Client: The target is the ATP-dependent Clp protease adapter protein ClpS from Acidipropionibacterium jensenii: MSQPVDGPQAAEVLVGPRCSLPAGEPTAQRLEQHEPEWTTVVWDDPINLMSYVSRVFATYFGYPRPKAHELMIQVHNEGSAVVATGSREEMETAVSGMHSYGLWATLGRVGR

The starting nanobody, numbered sequentially along its chain, is: QVQLAETGGGLVQPGGARTLSCAASESVSRFLLIGWYRQAPGKPRELVAEIFRNGGIEYGDSLKGRFTISRDNAANTVNLQMNNLAPEDTALYYCNAILRRGGRVNEYWGQGTQVTVSS

Predicted complex (target, then binder):
Amino acid sequence: MSQPVDGPQAAEVLVGPRCSLPAGEPTAQRLEQHEPEWTTVVWDDPINLMSYVSRVFATYFGYPRPKAHELMIQVHNEGSAVVATGSREEMETAVSGMHSYGLWATLGRVGR
Amino acid sequence: QVQLAETGGGLVQPGGARTLSCAASESVSRFLLIGWYRQAPGKPRELVAEIFRNGGIEYGDSLKGRFTISRDNAANTVNLQMNNLAPEDTALYYCNAILRRGGRVNEYWGQGTQVTVSS
């Protein structure tokens, strides 16, 4: 596991290690440092084979085959899929990775 | 049209090694994906290893570490080095490739080469 140091990491909407645990805070607000802010979105391209797209997801992201297949099905059926989330730099790298495999991909924001 | 020819199969003793080679009628650097699958009798075909045009490599779930795939542009082959072979590696090994040609992406299979590991 990473040390708490060089690159801060986010957790989801609620729950996980918290900066503020006690009920002593005057407001109920908490800062969640590790919330993902960015996504890699892959778009359907009718030229590419579905089996090729699935194999790219498994290879690049290291996903288990069922997850890679599920994401590919989503791209095919819904026209796009969020295939990864993370920091802006991580997701820009992932978009470039998808382009290097010949897939159509863009950078997005969580909740946008 | 696209021809894939496997060589290197045969009988191997347990613990042995073997290199399979797939020769292609197109330059191996042009395939979007080229690699190896295997099928043992009565079992589904499964991925052994594959290499993407950009150099990305994927191995079958239980095969990493014993098998190594490489692309040899000079010989125009894609090779599978298999080490420490066991009876469960007995199967028909197929070359598989995906090629983009004329706005279409198609998948191709070779005839297969048998690898038999004596028990």
């Amino acid at each position: 596991m990473s040390q708490p140091v060089d690159g801060p990491q986010a957790a989801e909407v609620l729950v996980g290690p918290r900066c503020s645990l006690p009920a002593g805070e005057p407001t109920a607000q908490r800062l969640e440092q590790h919330e993902p802010e960015w996504t890699t979105v892959v778009w359907d391209d009718p030229i590419n084979l579905m089996s090729y797209v699935s194999r790219v997801f498994a290879t690049y992201f290291g996903y288990p085959r069922p997850k890679a297949h599920e994401l590919m099905i989503q791209v095919h059926n819904e026209g796009s899929a969020v295939v990864a989330t993370g920091s802006r730099e991580e997701m820009e790298t992932a978009v470039s990775g998808m382009h290097s495999y010949g897939l159509w991909a863009t950078l997005g924001r969580v909740g946008r | 049209q696209v021809q894939l020819a496997e060589t290197g199969g045969g009988l191997v003793q347990p613990g042995g090694a073997r290199t399979l080679s797939c020769a292609a009628s197109e330059s191996v650097s042009r395939f979007l994906l080229i690699g190896w699958y295997r099928q043992a009798p009565g079992k589904p075909r499964e991925l052994v290893a594959e290499i993407f045009r950009n150099g990305g490599i994927e191995y079958g779930d239980s095969l990493k570490g014993r098998f190594t795939i490489s692309r040899d542009n000079a010989a125009n082959t894609v090779n599978l080095q298999m080490n420490n072979l066991a009876p469960e590696d007995t199967a028909l090994y197929y070359c598989n490739a995906i090629l983009r040609r004329g706005g279409r992406v198609n998948e191709y299979w070779g005839q297969g080469t048998q690898v038999t590991v004596s028990s």

Consultant: Every structure and outcome here reflects a computational prediction of the interface rather than a laboratory measurement.

Client: What happens with R100G and E107W?

Consultant: The design ranks far lower. The binder's Arg100 only grazes the target's Ile47, but Glu107 forms a salt bridge with the target's Arg55, which tryptophan cannot replace. That loss may matter, though the mutant has no reliable placement to inspect.

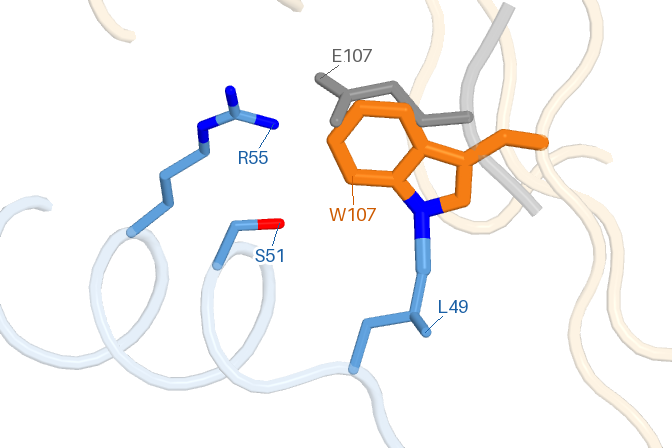
E107W near the target's Leu49, Ser51 and Arg55, with the old side chain gray, the new orange and target residues blue. Only one of the repeated predictions is pictured each time, with dashes for its possible hydrogen bonds; only those that persist from model to model count as bonds in the text.

Client: How about I98V with E107G?

Consultant: These are predicted to impair binding. Valine keeps isoleucine's contacts with the target's Leu49 and Tyr52, while glycine gives up the Arg55 salt bridge. The binder shifts, and its Val105 gains a backbone hydrogen bond with the target's Ile47, apparently too little compensation.

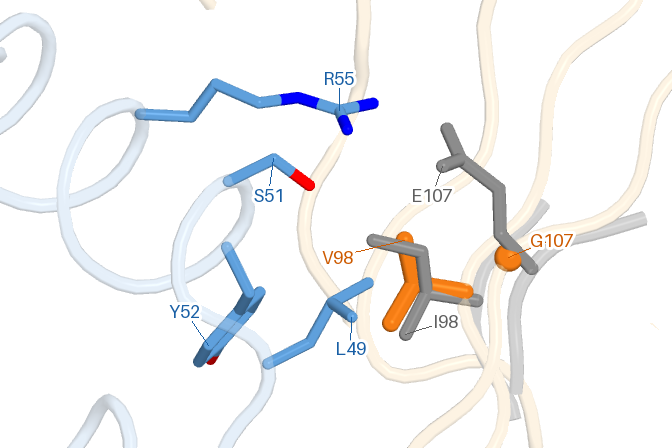
I98V and E107G beside the target's Leu49, Ser51, Tyr52 and Arg55.

Client: And V105A with N106G, in CDR3?

Consultant: This design ranks far higher and becomes the baseline. Valine lies against the target's Ile47 and Leu49; alanine keeps Leu49 and makes a backbone hydrogen bond with Ile47. Position 106 still just brushes Leu49, and the binder's Glu107 gains a hydrogen bond to the target's Ser51. Smaller residues may let the loop settle better.

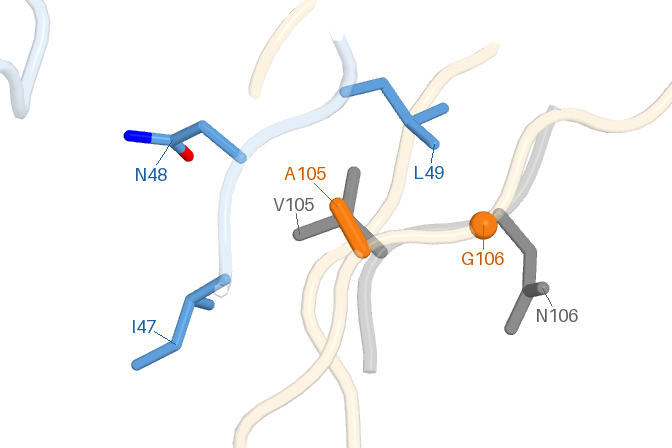
V105A and N106G with the target's Ile47, Asn48 and Leu49.

Client: What about L33F and F52Y?

Consultant: They are predicted to be strongly deleterious, with no dependable binding arrangement. The binder's Leu33 and Phe52 both rest on the target's Tyr52 and Arg55, and Phe52 also reaches Val56, Thr59 and Tyr101. Enlarging both could crowd this shared surface.

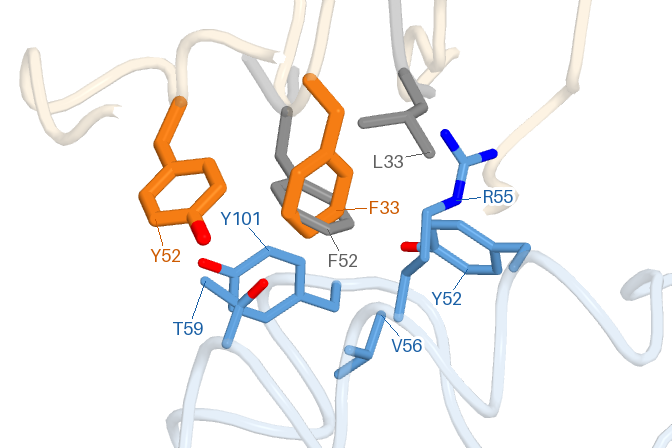
L33F and F52Y facing the target's Tyr52, Arg55, Val56, Thr59 and Tyr101.

Client: Suppose we take F52L and R100H?

Consultant: Predicted binding diminishes sharply, and the placement is uncertain. Leucine lacks Phe52's broad aromatic face, while histidine may not reproduce Arg100's contact with the target's Ile47 and hydrogen bond to Asn48. Either could be responsible.

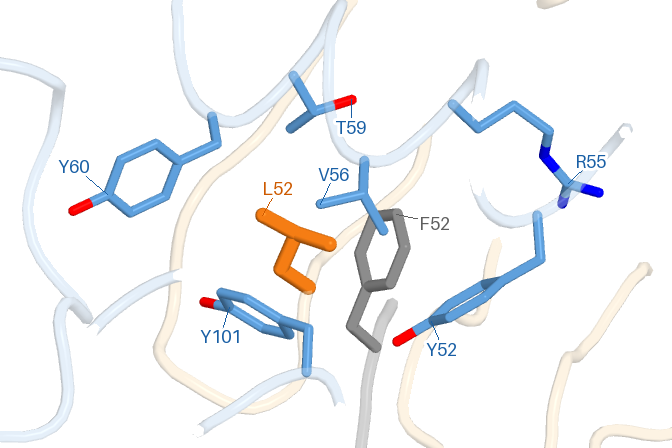
F52L among the target's Tyr52, Arg55, Val56, Thr59, Tyr60 and Tyr101.

Client: How do E50D and F52T fare?

Consultant: They rank much lower, without a trustworthy model of the complex. Aspartate keeps Glu50's charge but may be too short for its salt bridge with the target's Arg55, and threonine offers far less surface than phenylalanine.

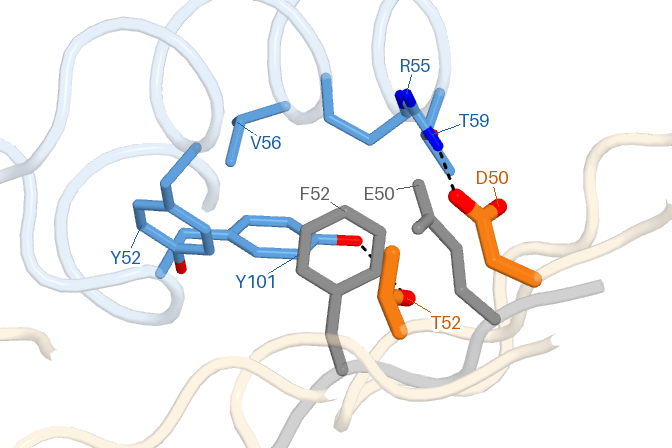
E50D and F52T near the target's Tyr52, Arg55, Val56, Thr59 and Tyr101.

Client: What does E58G do?

Consultant: It is predicted to improve binding and joins the baseline. Glutamate touches the target's Thr59 and forms a salt bridge with Arg65, whereas glycine hardly meets either. The contacts don't explain the gain, though glycine might give CDR2 useful flexibility.

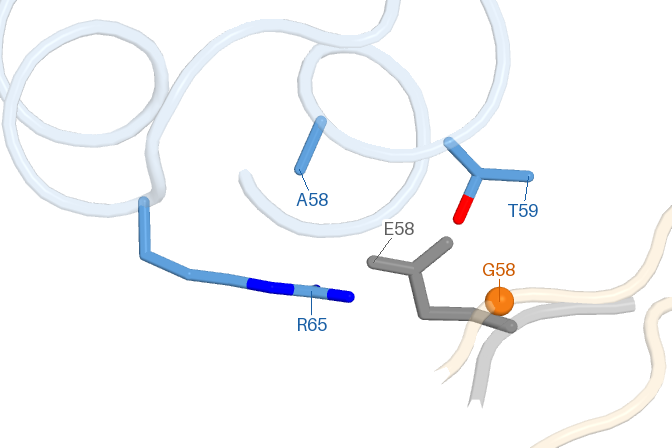
E58G beside the target's Ala58, Thr59 and Arg65.

Client: And G58K with A105V?

Consultant: That design ranks lower. Lysine restores contact with the target's Thr59, and valine adds Ile47 to alanine's Leu49 contact. However, the backbone of the binder's Tyr59 loses a hydrogen bond to the target's Arg65, perhaps because lysine brings a like charge nearby.

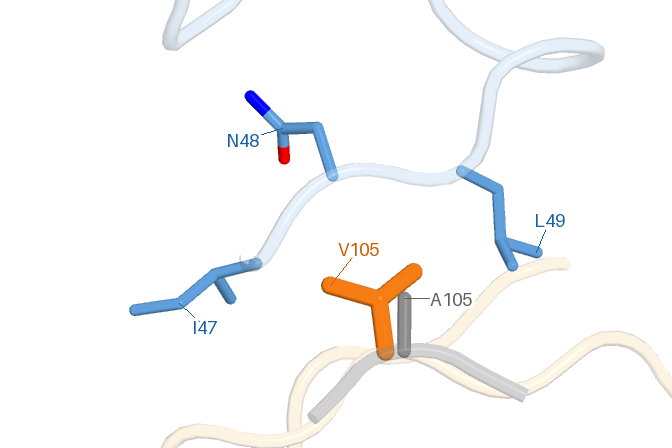
A105V with the target's Ile47, Asn48 and Leu49.

Client: What about F31Y and L32S, in CDR1?

Consultant: The pair is predicted to be beneficial, and both mutations enter the baseline. Neither residue at 31 touches the target consistently, and serine meets the target's Tyr52 as leucine does. Both changes add polarity, but the contacts offer no clear reason for the gain.

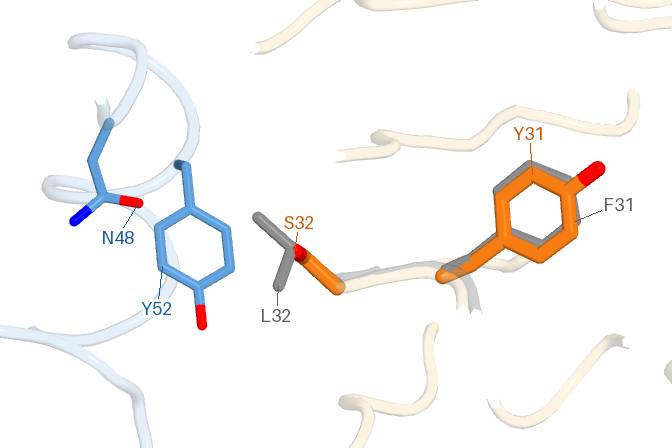
F31Y and L32S near the target's Asn48 and Tyr52.

Client: How does L33I with E50A compare?

Consultant: It ranks far below the baseline, with no credible docking. Alanine cannot make Glu50's salt bridge to the target's Arg55, and isoleucine, branching closer to the backbone, may fit Tyr52 and Arg55 less well than leucine.

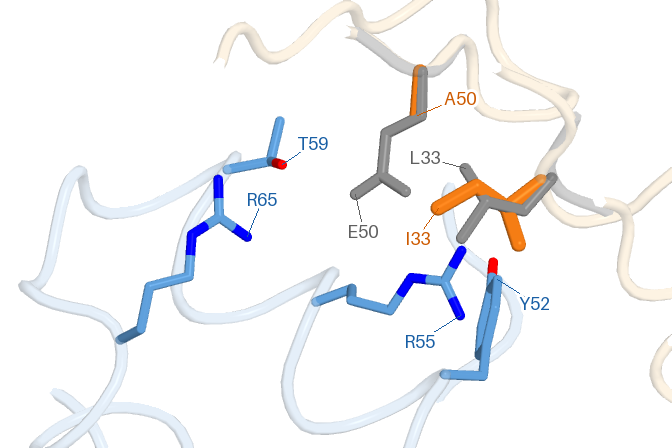
L33I and E50A overlaid on the earlier design's pose, with the target's Tyr52, Arg55, Thr59 and Arg65.

Client: And N54M with E107Y?

Consultant: These are predicted to impair binding severely, leaving the arrangement unresolved. The binder's Asn54 hydrogen-bonds to the side chain and backbone of the target's Ser100 and leans on Tyr101, while Glu107 engages Ser51 and Arg55. Methionine lacks the amide and tyrosine the charge, so both polar anchors are probably disrupted.

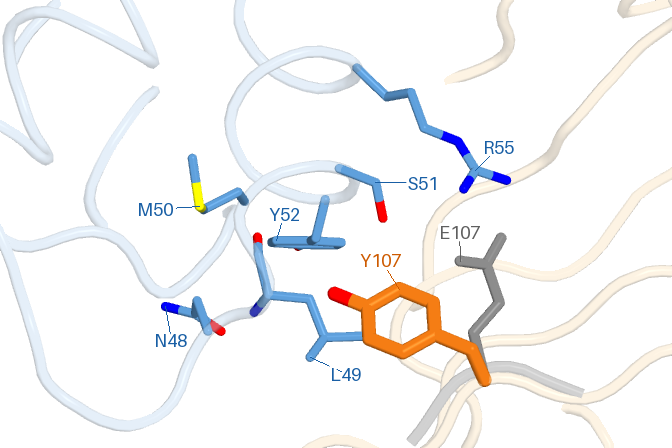
E107Y overlaid on the earlier design's pose, near the target's Leu49, Ser51 and Arg55.

Client: What does A105Y give?

Consultant: It is predicted to diminish binding. Tyrosine extends beyond the target's Leu49 to Ile47 and Asn48, hydrogen-bonding to the latter. But the binder's Arg100 loses its hold on those same residues, suggesting that the ring displaces a useful neighbor.

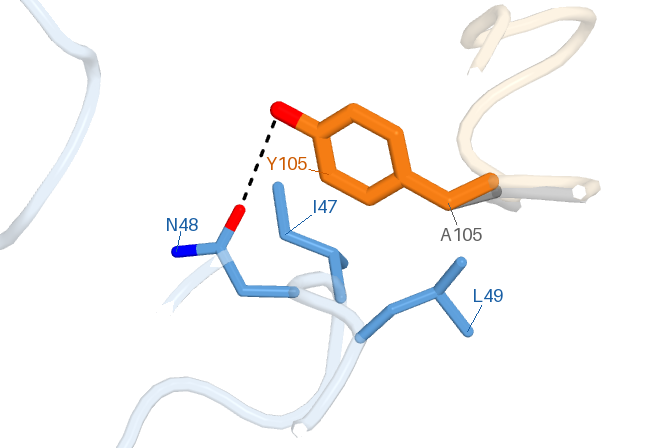
A105Y against the target's Ile47, Asn48 and Leu49.

Client: How about G56Q and Y59D?

Consultant: The design ranks lower. Glutamine settles against the target's Tyr101, which glycine only skims, but position 59 loses its backbone hydrogen bond to Arg65. The binder's Tyr37 gains a hydrogen bond to the target's Arg55, while Arg100 loses its bond to Asn48. The losses seem to outweigh the gains.

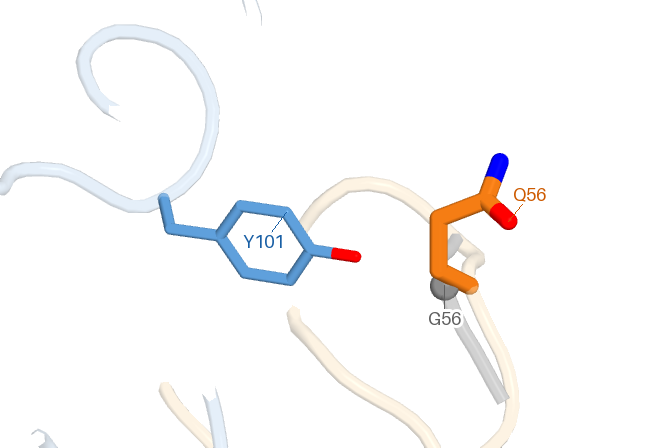
G56Q beside the target's Tyr101.

Client: What about F52I?

Consultant: It is predicted to be highly deleterious, and no convincing complex emerges. Isoleucine is hydrophobic too, so the target's surface from Tyr52 to Tyr101 probably needs phenylalanine's flat shape as well.

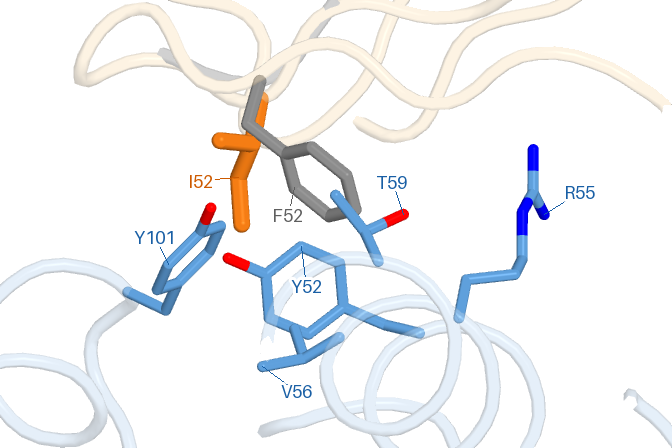
F52I overlaid on the earlier design's pose, with the target's Tyr52, Arg55, Val56, Thr59 and Tyr101.

Client: And L33F by itself?

Consultant: It ranks far lower. Phenylalanine keeps leucine's contacts with the target's Tyr52 and Arg55, and the binder's Tyr37 gains a hydrogen bond to Arg55. Those contacts don't account for the drop; the ring may simply fit poorly.

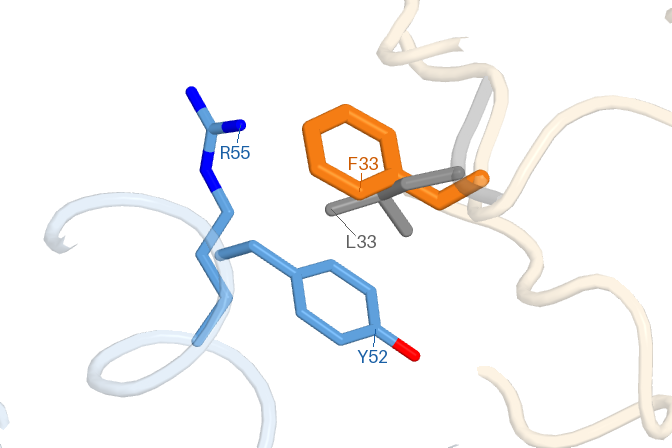
L33F against the target's Tyr52 and Arg55.

Client: What happens with F52L and G103L?

Consultant: Predicted binding is greatly impaired. Position 103 barely reaches the target's Ile47 either way. Leu52 keeps the target's Thr59 and Tyr101 and adds Tyr60, but leaves Tyr52, Arg55 and Val56. CDR2 finds new hydrogen bonds to the target's Thr59, Ser100 and Tyr101, yet loses those from Asn54 to Ser100 and Tyr59 to Arg65. The loop seems to sit differently without the ring.

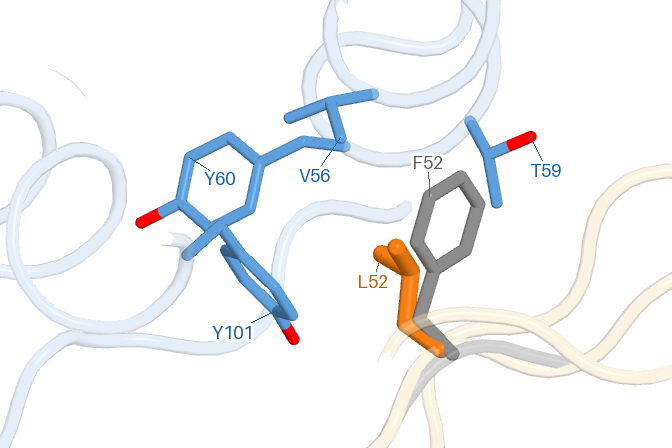
F52L with the old binder overlaid on the new pose, near the target's Val56, Thr59, Tyr60 and Tyr101.

Client: And A105V alone?

Consultant: This is predicted to be deleterious. Valine again adds the target's Ile47 to the Leu49 contact, with no benefit. Alongside the tyrosine result, it suggests that this spot favors a small side chain.

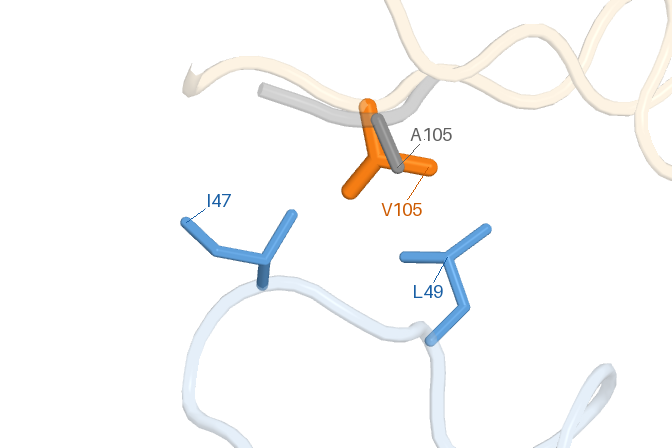
A105V with the old binder overlaid on the new pose, beside the target's Ile47 and Leu49.

Client: How does F52W fare?

Consultant: It ranks much lower and cannot be placed with confidence. Tryptophan is aromatic, but may be too large for the space phenylalanine fills against the target's helices.

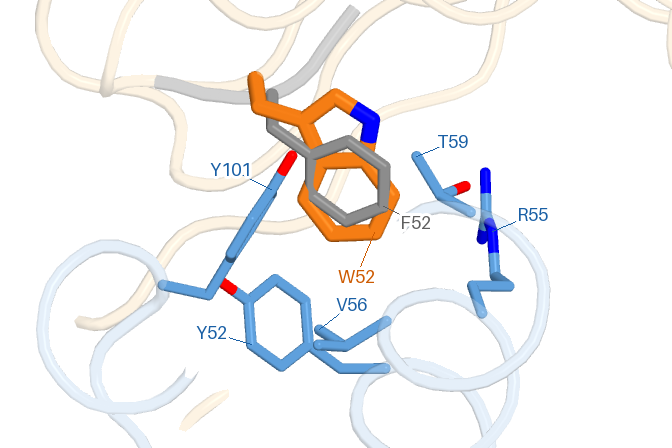
F52W facing the target's Tyr52, Arg55, Val56, Thr59 and Tyr101.

Client: Which design is best overall?

Consultant: The baseline carrying F31Y, L32S, E58G, V105A and N106G ranks far higher than the start, with a confidently predicted interface: QVQLAETGGGLVQPGGARTLSCAASESVSRYSLIGWYRQAPGKPRELVAEIFRNGGIGYGDSLKGRFTISRDNAANTVNLQMNNLAPEDTALYYCNAILRRGGRAGEYWGQGTQVTVSS

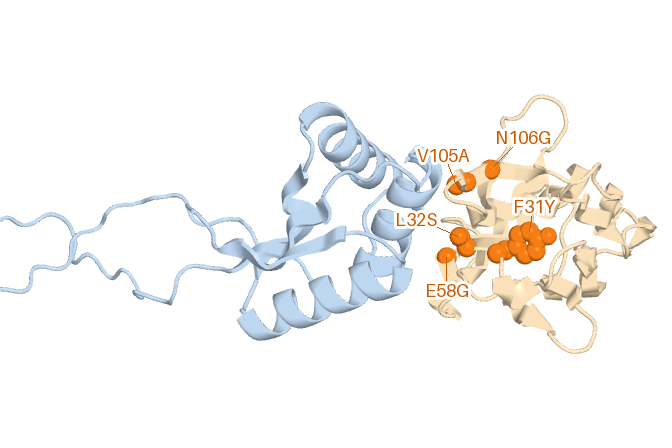
The final complex, with the target pale blue, the binder pale orange and side chains differing from the start as orange spheres.

Client: What does this target want from a binder?

Consultant: The predictions favor phenylalanine at binder position 52, spanning the target's Tyr52, Arg55, Val56, Thr59 and Tyr101, with leucine at 33 beside it. The target's Arg55 is met by the binder's acidic Glu50 and Glu107, with support from Tyr37 and Asn96, while Ile98 covers the target's Leu49 and Tyr52. Hydrogen bonds run from the binder's Asn54, Arg100 and Tyr59 backbone to the target's Ser100, Asn48 and Arg65, respectively. Changes to these acidic and hydrogen-bonding residues come only in pairs, so their individual importance is inferred.

Small residues are favored at binder positions 58 and 105, and the best design also has Tyr31, Ser32 and Gly106. The predictions argue against replacing the binder's Phe52, putting phenylalanine at 33, removing the acids that meet the target's Arg55, or enlarging 105 just to add contacts.